The target was a response regulator from Sphingobacteriaceae, possibly a single domain of the protein.

Target sequence: MKHRFIVIDDSELDCFIAEKMIKHTIENEQVIAFTEAARALEYITQQGAVTDQPKAILLLDVLMPVVSGFDFVEAFEQLPPDVQRSYLLVALTSTMNKNDLSRISGYKSVKHLLDKPITAEALLALLGEIDATAGEPLAGSL

Starting minibinder sequence: SSVREKLAEVRRKVYVFLEQMGPDVTREMLDMVLRILDKIERRYGPSEALREARERVEEYLRRL

Backbone model:
Amino acid sequence: MKHRFIVIDDSELDCFIAEKMIKHTIENEQVIAFTEAARALEYITQQGAVTDQPKAILLLDVLMPVVSGFDFVEAFEQLPPDVQRSYLLVALTSTMNKNDLSRISGYKSVKHLLDKPITAEALLALLGEIDATAGEPLAGSL
Amino acid sequence: SSVREKLAEVRRKVYVFLEQMGPDVTREMLDMVLRILDKIERRYGPSEALREARERVEEYLRRL
Repeated sequence: MKHRFIVIDDSELDCFIAEKMIKHTIENEQVIAFTEAARALEYITQQGAVTDQPKAILLLDVLMPVVSGFDFVEAFEQLPPDVQRSYLLVALTSTMNKNDLSRISGYKSVKHLLDKPITAEALLALLGEIDATAGEPLAGSL
Repeated sequence: SSVREKLAEVRRKVYVFLEQMGPDVTREMLDMVLRILDKIERRYGPSEALREARERVEEYLRRL
């Protein structure tokens, strides 16, 4: 299955790592990276609801300056529900900040957590979870 | 503290990436790291930590 990815991270290096790791590890149609949360919100708003494709996977860095990952999630949750349902939001976390981890996990739209730096193993595990919950017609389903 | 901390985090990310990627993609990453070091230097000024980090990256590039 081909996947669409949106990476939101103010670090050019982390965006590069994510894009290359995704393209190397898994089949995908698109990887778009934003170093500014406001630009990502503009893009998502302009796309509108995308109901004829699987959800796009949105990898969101929590600790961004100016517009933080928390600010992004709050704005995302104000978008129309059908727009929100077009995306699966994954928070990118540091293992050292439990308060931020607890806070970001409290948002309804945050479905998964993924540690930085992104690895092939972590991406494959994430997709395994997402595909298992997507209700896709698998060989042997029924 | 802040420059040294930034450099340590970049180094850790590079090591994780090098374990998983081939030399062509690694070269692209290290070229980007050199540009990041230049940005840090322009913002915070030169330092021994930045010079050492640049030398390590350039040495690694020569070995690819």

All structures and binding outcomes here were predicted by computation, and none came from an assay.

The first candidate changed binder tyrosine 60 to leucine and leucine 61 to methionine, both on helix 3 and without steady target contacts. Once these replacements were adopted, the binder was predicted to bind more tightly, and it became the template, the best design so far. Neither new residue reached the target, but binder Met29 gained packing on target Leu13, suggesting an indirect effect through the fold.

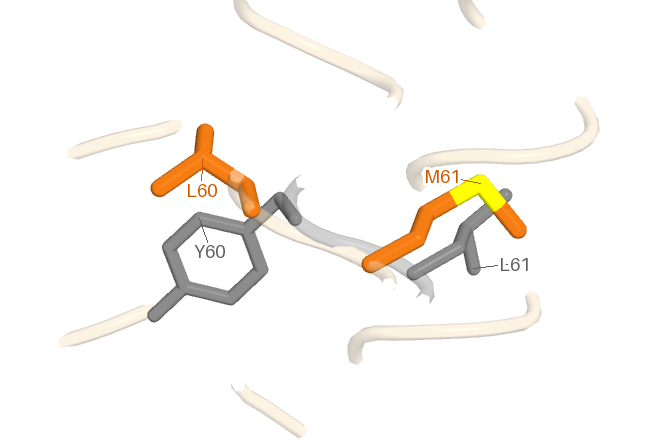
Tyrosine 60 to leucine and leucine 61 to methionine, with old side chains gray and new ones orange; target residues, blue in close-ups, are too distant to appear. Throughout, dashed lines are the polar contacts of just the one model drawn; the text follows the consensus of the predictions, so the two can differ.

Next came glutamine 20 to methionine and isoleucine 36 to alanine. Gln20, on helix 1, had packed on target Met21 and Thr119 and hydrogen-bonded to the Ala120 backbone; Ile36, on helix 2, had touched target Leu13. This variant was predicted to bind about as strongly, so the template stayed. Met20 retained only target Met21, while Ala36 still met Leu13. New salt bridges from binder Arg35 to target Glu12 and binder Lys39 to target Asp10 may have offset the losses.

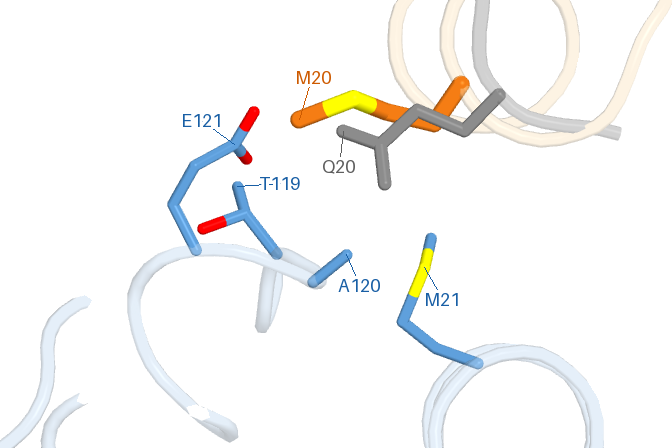
Glutamine 20 to methionine, with target Met21, Thr119 and Ala120.

Glutamine 20 to alanine, at that same hydrogen-bonding position, was paired with valine 33 to tryptophan, where helix 2 had grazed target Leu13. Were the binder to take these on, the predicted result would be a large loss of binding. No reliable pose emerged. Alanine lacks glutamine's reach and tryptophan may have crowded the interface, but their effects could not be separated.

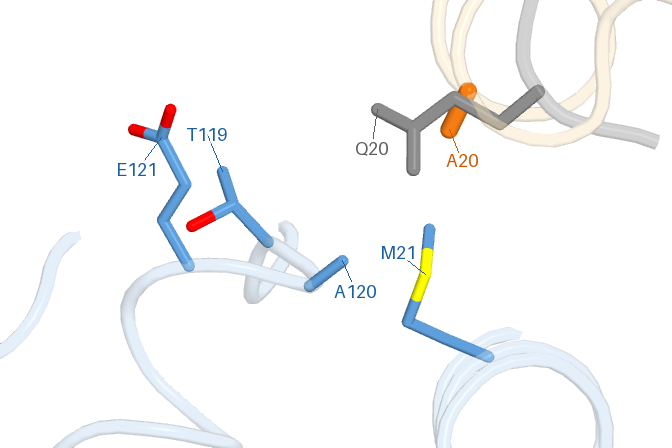
Glutamine 20 to alanine, with target Met21, Thr119 and Ala120.

On helix 1, lysine 13 to arginine accompanied valine 16 to lysine. Lys13 had lain against target Leu13, Asp14 and Ile17, forming a salt bridge with Asp14, and Val16 had rested on target Pro117. The effect on predicted binding, judged against the template, was a large reduction. Arg13 touched only target Pro117 and Lys16 held no steady contact, so a charge pair and a snug nonpolar fit seemed to have gone together.

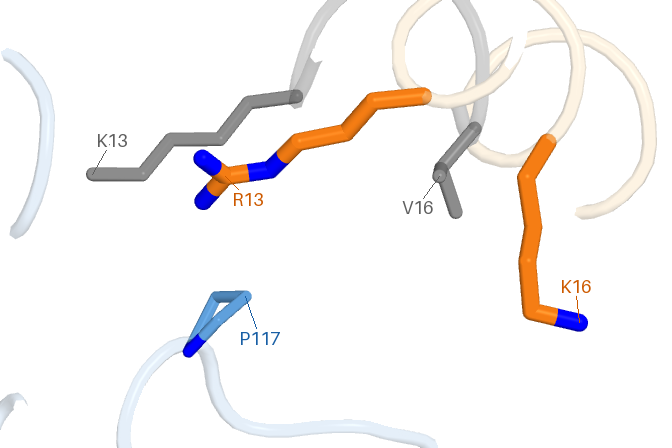
Lysine 13 to arginine and valine 16 to lysine near target Pro117, with the old binder laid onto the new pose.

Helix 2 was modified through methionine 29 to isoleucine and valine 33 to threonine. Met29 had covered target Leu13, Phe16 and Ile17, with Val33 at the edge of Leu13. Predicted affinity fell sharply, and the binder could not be placed with confidence. A stiff, branched isoleucine and a more polar threonine perhaps fitted this hydrophobic patch poorly.

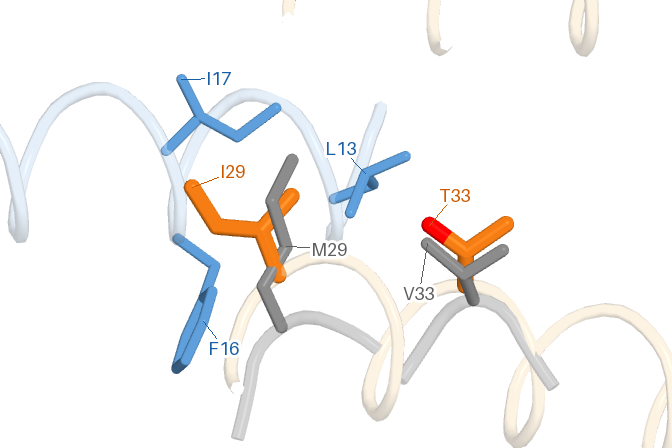
Methionine 29 to isoleucine and valine 33 to threonine, with target Leu13, Phe16 and Ile17.

Another candidate combined phenylalanine 17 to leucine with methionine 32 to valine. Phe17, on helix 1, had contacted target Phe16, Ile17 and Lys20; Met32, on helix 2, target Leu13 and Phe16. For this binder, the pair greatly hindered predicted binding. Leu17 touched target Phe16 and Met21, Val32 added target Glu12, and binder Met29 lost target Leu13 and Ile17. The smaller side chains probably filled the interface less well.

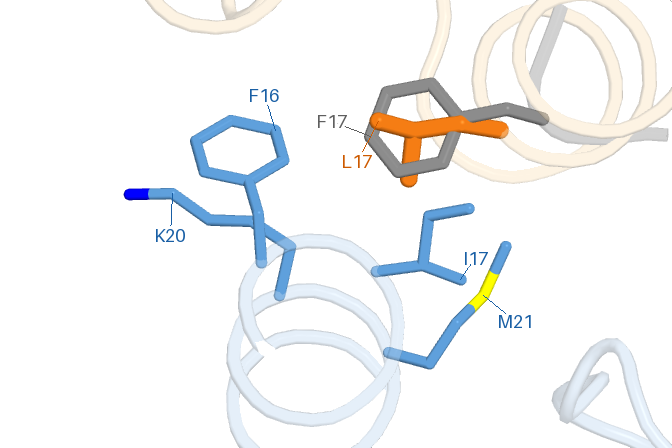
Phenylalanine 17 to leucine, with target Phe16, Ile17, Lys20 and Met21.

Lysine 13 to arginine returned with phenylalanine 17 to isoleucine, altering two residues that had shared target Ile17. With both adopted, the modelled binder bound far more loosely. Arg13 kept the salt bridge to target Asp14 and hydrogen-bonded to Ser94, but lay near the like charge of Lys116. Binder Ile17 touched only target Ile17. Repulsion and the missing ring plausibly outweighed the new bond.

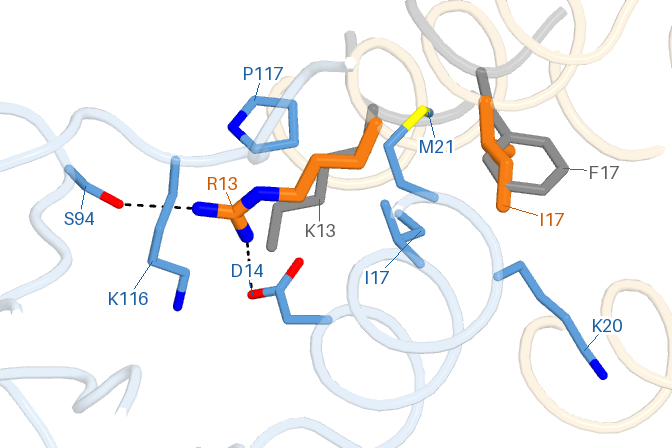
Lysine 13 to arginine and phenylalanine 17 to isoleucine, with target Asp14, Ile17, Ser94 and Lys116.

Methionine 32 to arginine came with arginine 54 to isoleucine. Met32 had leaned on target Leu13 and Phe16, while Arg54, on helix 3, had no lasting target contact. This variant was predicted to bind far more strongly and became the template. Arg32 formed a salt bridge with target Glu12 while still packing on Phe16, as suits a long side chain with a charged tip. Binder Arg12 also gained a hydrogen bond to the target Lys116 backbone. Ile54 stayed off the target, though it may have helped through the fold.

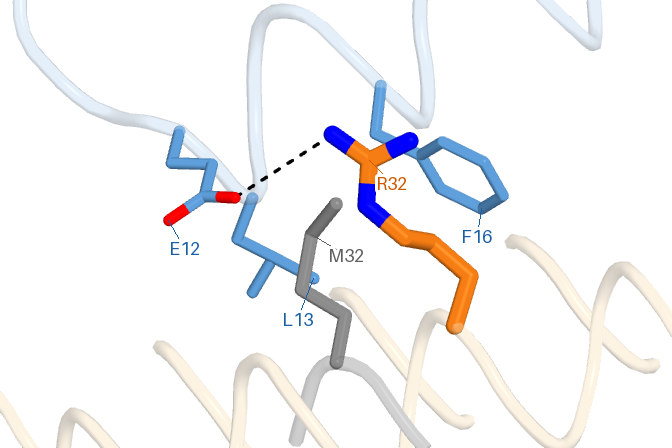
Methionine 32 to arginine, with target Glu12, Leu13 and Phe16.

Phenylalanine 17 to valine was tried with aspartate 24 to threonine. Phe17 had spanned target Phe16, Ile17, Lys20 and Met21, and Asp24, in the loop, had touched target His24. Taking these on would mean a predicted loss of binding, so the template stood. Thr24 added a hydrogen bond to target His24, but Val17 reached only Ile17 and Met21, again suggesting that the ring's breadth mattered.

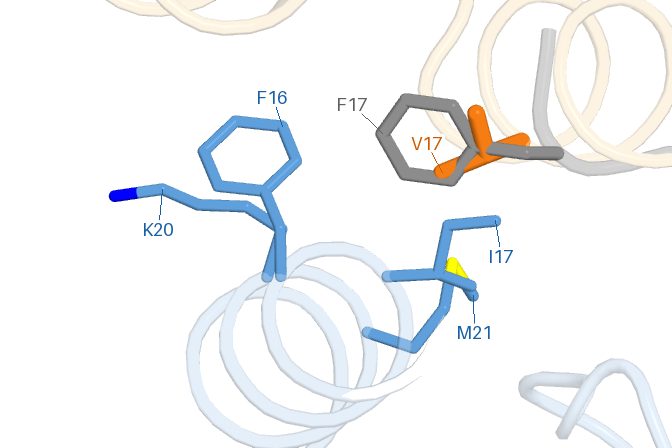
Phenylalanine 17 to valine, with target Phe16, Ile17, Lys20 and Met21.

Arginine 12 to histidine and arginine 32 to isoleucine replaced the binder's partners for the target Lys116 backbone and Glu12, respectively. The computed effect on binding was about neutral, and the template was kept. Both polar links disappeared, while His12 packed on target Pro117 and Ile32 on Phe16. Packing may have compensated, and the Arg32 salt bridge was apparently not indispensable.

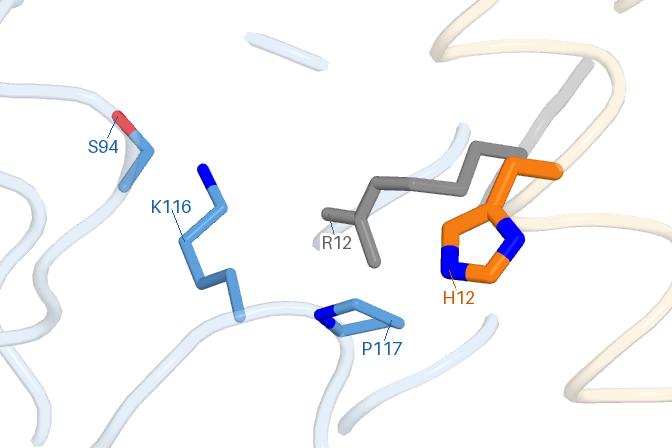
Arginine 12 to histidine, with target Ser94, Lys116 and Pro117.

Helix 1 was altered through glutamate 9 to phenylalanine and valine 14 to glutamate, where the old residues had touched target Ser94 and Leu13, respectively. Predicted affinity dropped steeply, with no dependable pose. Burying a carboxylate against leucine would be costly, although the new ring could also have contributed.

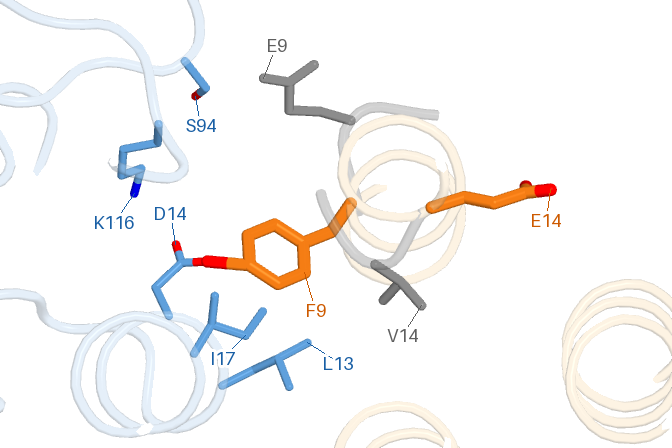
Glutamate 9 to phenylalanine and valine 14 to glutamate, with target Leu13, Asp14 and Ser94.

Arginine 32 to methionine and leucine 60 to tyrosine restored two starting residues. Arg32 had engaged target Glu12 and Phe16, and Leu60 had been away from the interface. The pair severely hindered predicted binding, leaving the pose uncertain. Both residues had been tolerated originally, and the contacts did not explain so large a loss.

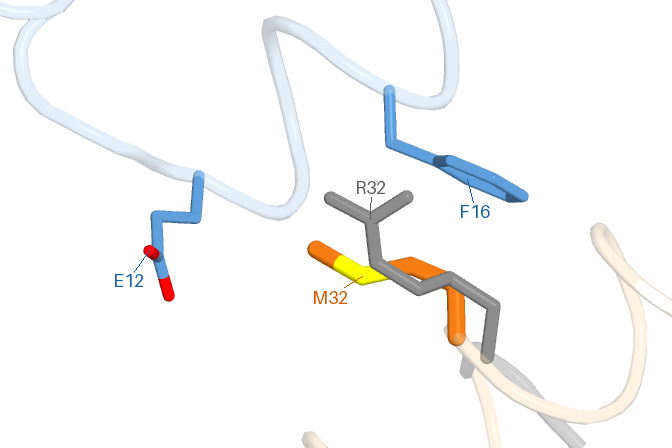
Arginine 32 to methionine, with target Glu12 and Phe16.

Valine 16 to alanine and glutamine 20 to glutamate changed the residues facing target Pro117 and, in Gln20's case, Met21, Thr119 and Ala120. Once they were adopted, the binder was expected to bind much more loosely. The pose shifted, neither new residue held a contact, and the polar links of binder Arg12 and Arg32 vanished. Alanine was probably too short, and glutamate lacks the amide that can donate a hydrogen bond.

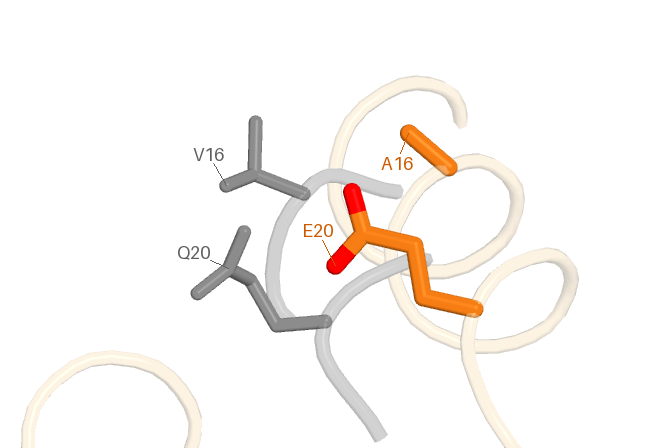
Valine 16 to alanine and glutamine 20 to glutamate, with the old binder laid onto the new pose and no target residue near enough to draw.

The next candidate carried valine 14 to phenylalanine and methionine 29 to isoleucine, whose old side chains had met target Leu13 and Phe16, respectively. It was predicted to bind far less strongly. Ile29 touched target Phe16 and Ile17, but the pose moved, Phe14 found no steady partner, and binder Lys13 lost its salt bridge to target Asp14. The ring may have been too bulky for valine's place.

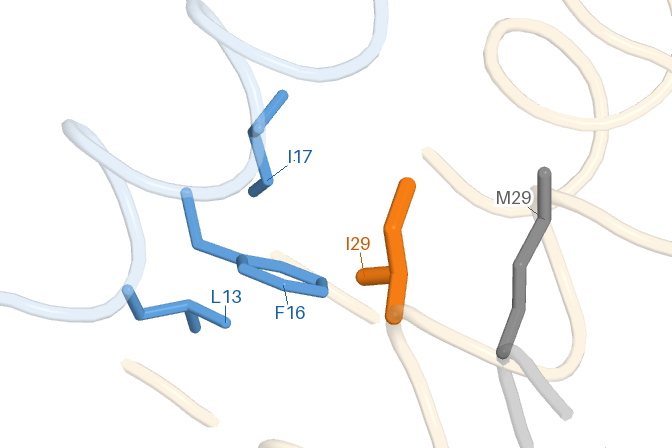
Methionine 29 to isoleucine, with target Leu13, Phe16 and Ile17 and the old binder laid onto the new pose.

Lysine 13 to histidine was combined with methionine 29 to glutamate. Lys13 had paired with target Asp14 and touched Pro117, close to the positive Lys116; Met29 had rested on target Phe16. The predicted result was an improvement in binding, and this candidate became the template. His13 hydrogen-bonded to target Asp14 and packed on Lys116 and Pro117, probably with less repulsion because histidine is mostly uncharged. Glu29 lay against target Phe16 and Lys20, whose charge may have suited it, though no salt bridge was seen.

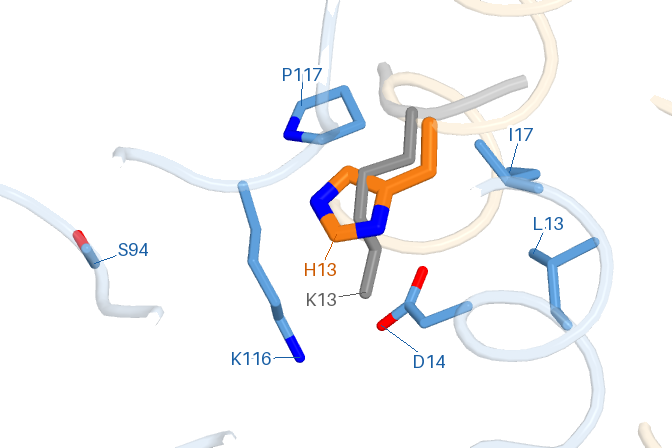
Lysine 13 to histidine, with target Asp14, Lys116 and Pro117.

Histidine 13 to valine and arginine 32 to leucine replaced the residues bonded to target Asp14 and Glu12. The effect on modelled binding, against the template, was a large reduction. Val13 packed on target Leu13, Ile17 and Pro117, and Leu32 on Phe16, but both bonds were gone. Since isoleucine had been tolerated at 32, the loss at 13 was the likelier cause.

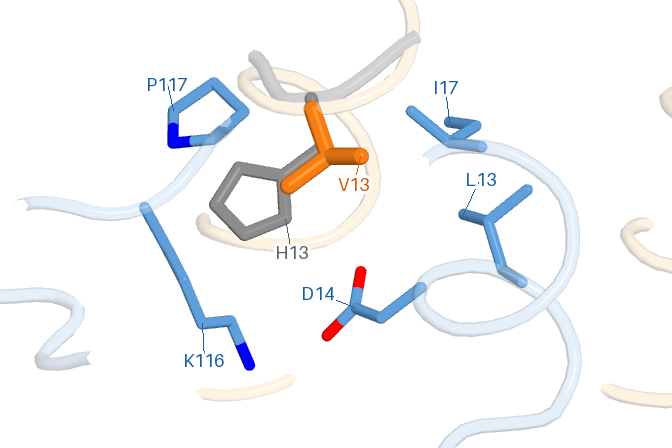
Histidine 13 to valine, with target Leu13, Asp14, Ile17 and Pro117.

The binder was then modified through arginine 32 to threonine and valine 33 to glutamine. Both old residues had packed on target Phe16, and Arg32 had also paired with Glu12. Computed affinity fell greatly, and no trustworthy pose remained. Two polar side chains presumably made poor cover for the target's ring.

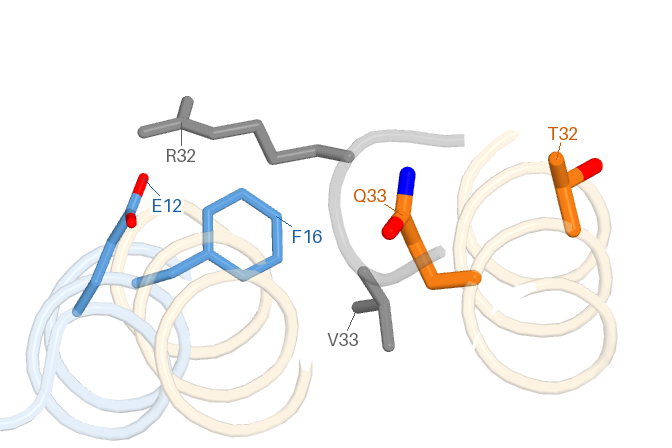
Arginine 32 to threonine and valine 33 to glutamine, with target Glu12 and Phe16 and the variant laid onto the earlier pose.

Aspartate 24 to proline came with glutamate 29 to glutamine. Asp24 had touched target His24, and Glu29 target Phe16 and Lys20. For this binder, the pair hindered predicted binding and was not kept. Pro24 only brushed target His24 and Gln29 lost Lys20, consistent with a useful negative charge at 29, though proline may also have strained the loop.

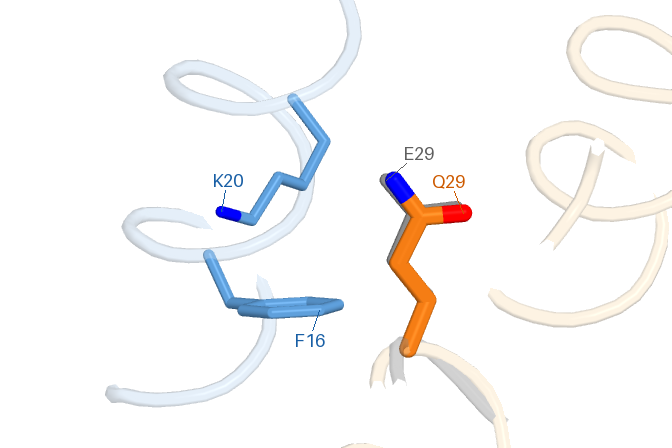
Glutamate 29 to glutamine, with target Phe16 and Lys20.

The best design overall carried His13, Glu29, Arg32, Ile54, Leu60 and Met61. It was predicted to bind far better than the start, with a confidently modelled interface.

Final sequence: SSVREKLAEVRRHVYVFLEQMGPDVTREELDRVLRILDKIERRYGPSEALREAIERVEELMRRL

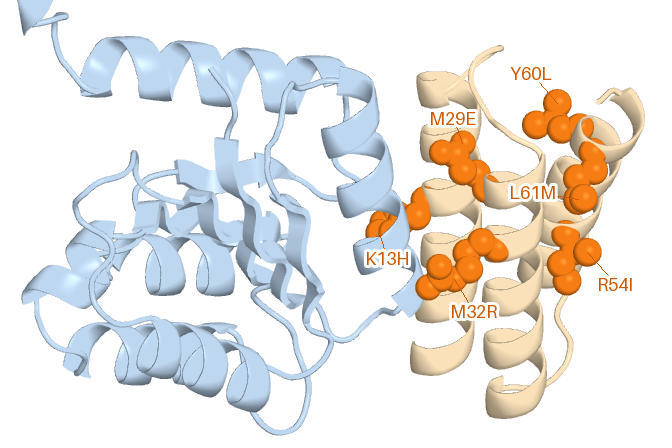
The final complex, with the target pale blue, the binder pale orange and side chains that differ from the start as orange spheres.

Because replacements always came in pairs, preferences at single positions remained inferences. The predictions favored a binder that covered the target's hydrophobic Leu13, Phe16, Ile17 and Met21 with a broad ring at binder position 17, compact valines at 10, 14 and 33, and a nonpolar residue at 36. Toward the target's loop, they favored valine at 16 against Pro117 and glutamine at 20 against Thr119 and the Ala120 backbone, with methionine tolerated in one pairing.

Around this core, they favored histidine at 13 between target Asp14 and Lys116, aspartate at 24 by target His24, and glutamate at 29 by target Lys20. Arg32 and Lys39 paired with target Glu12, although isoleucine at 32 could also serve. The predictions argued against smaller side chains at 17, arginine or valine at 13, isoleucine at 29, alanine or glutamate at 20, alanine or lysine at 16, and bulky or polar replacements at 14 and 33.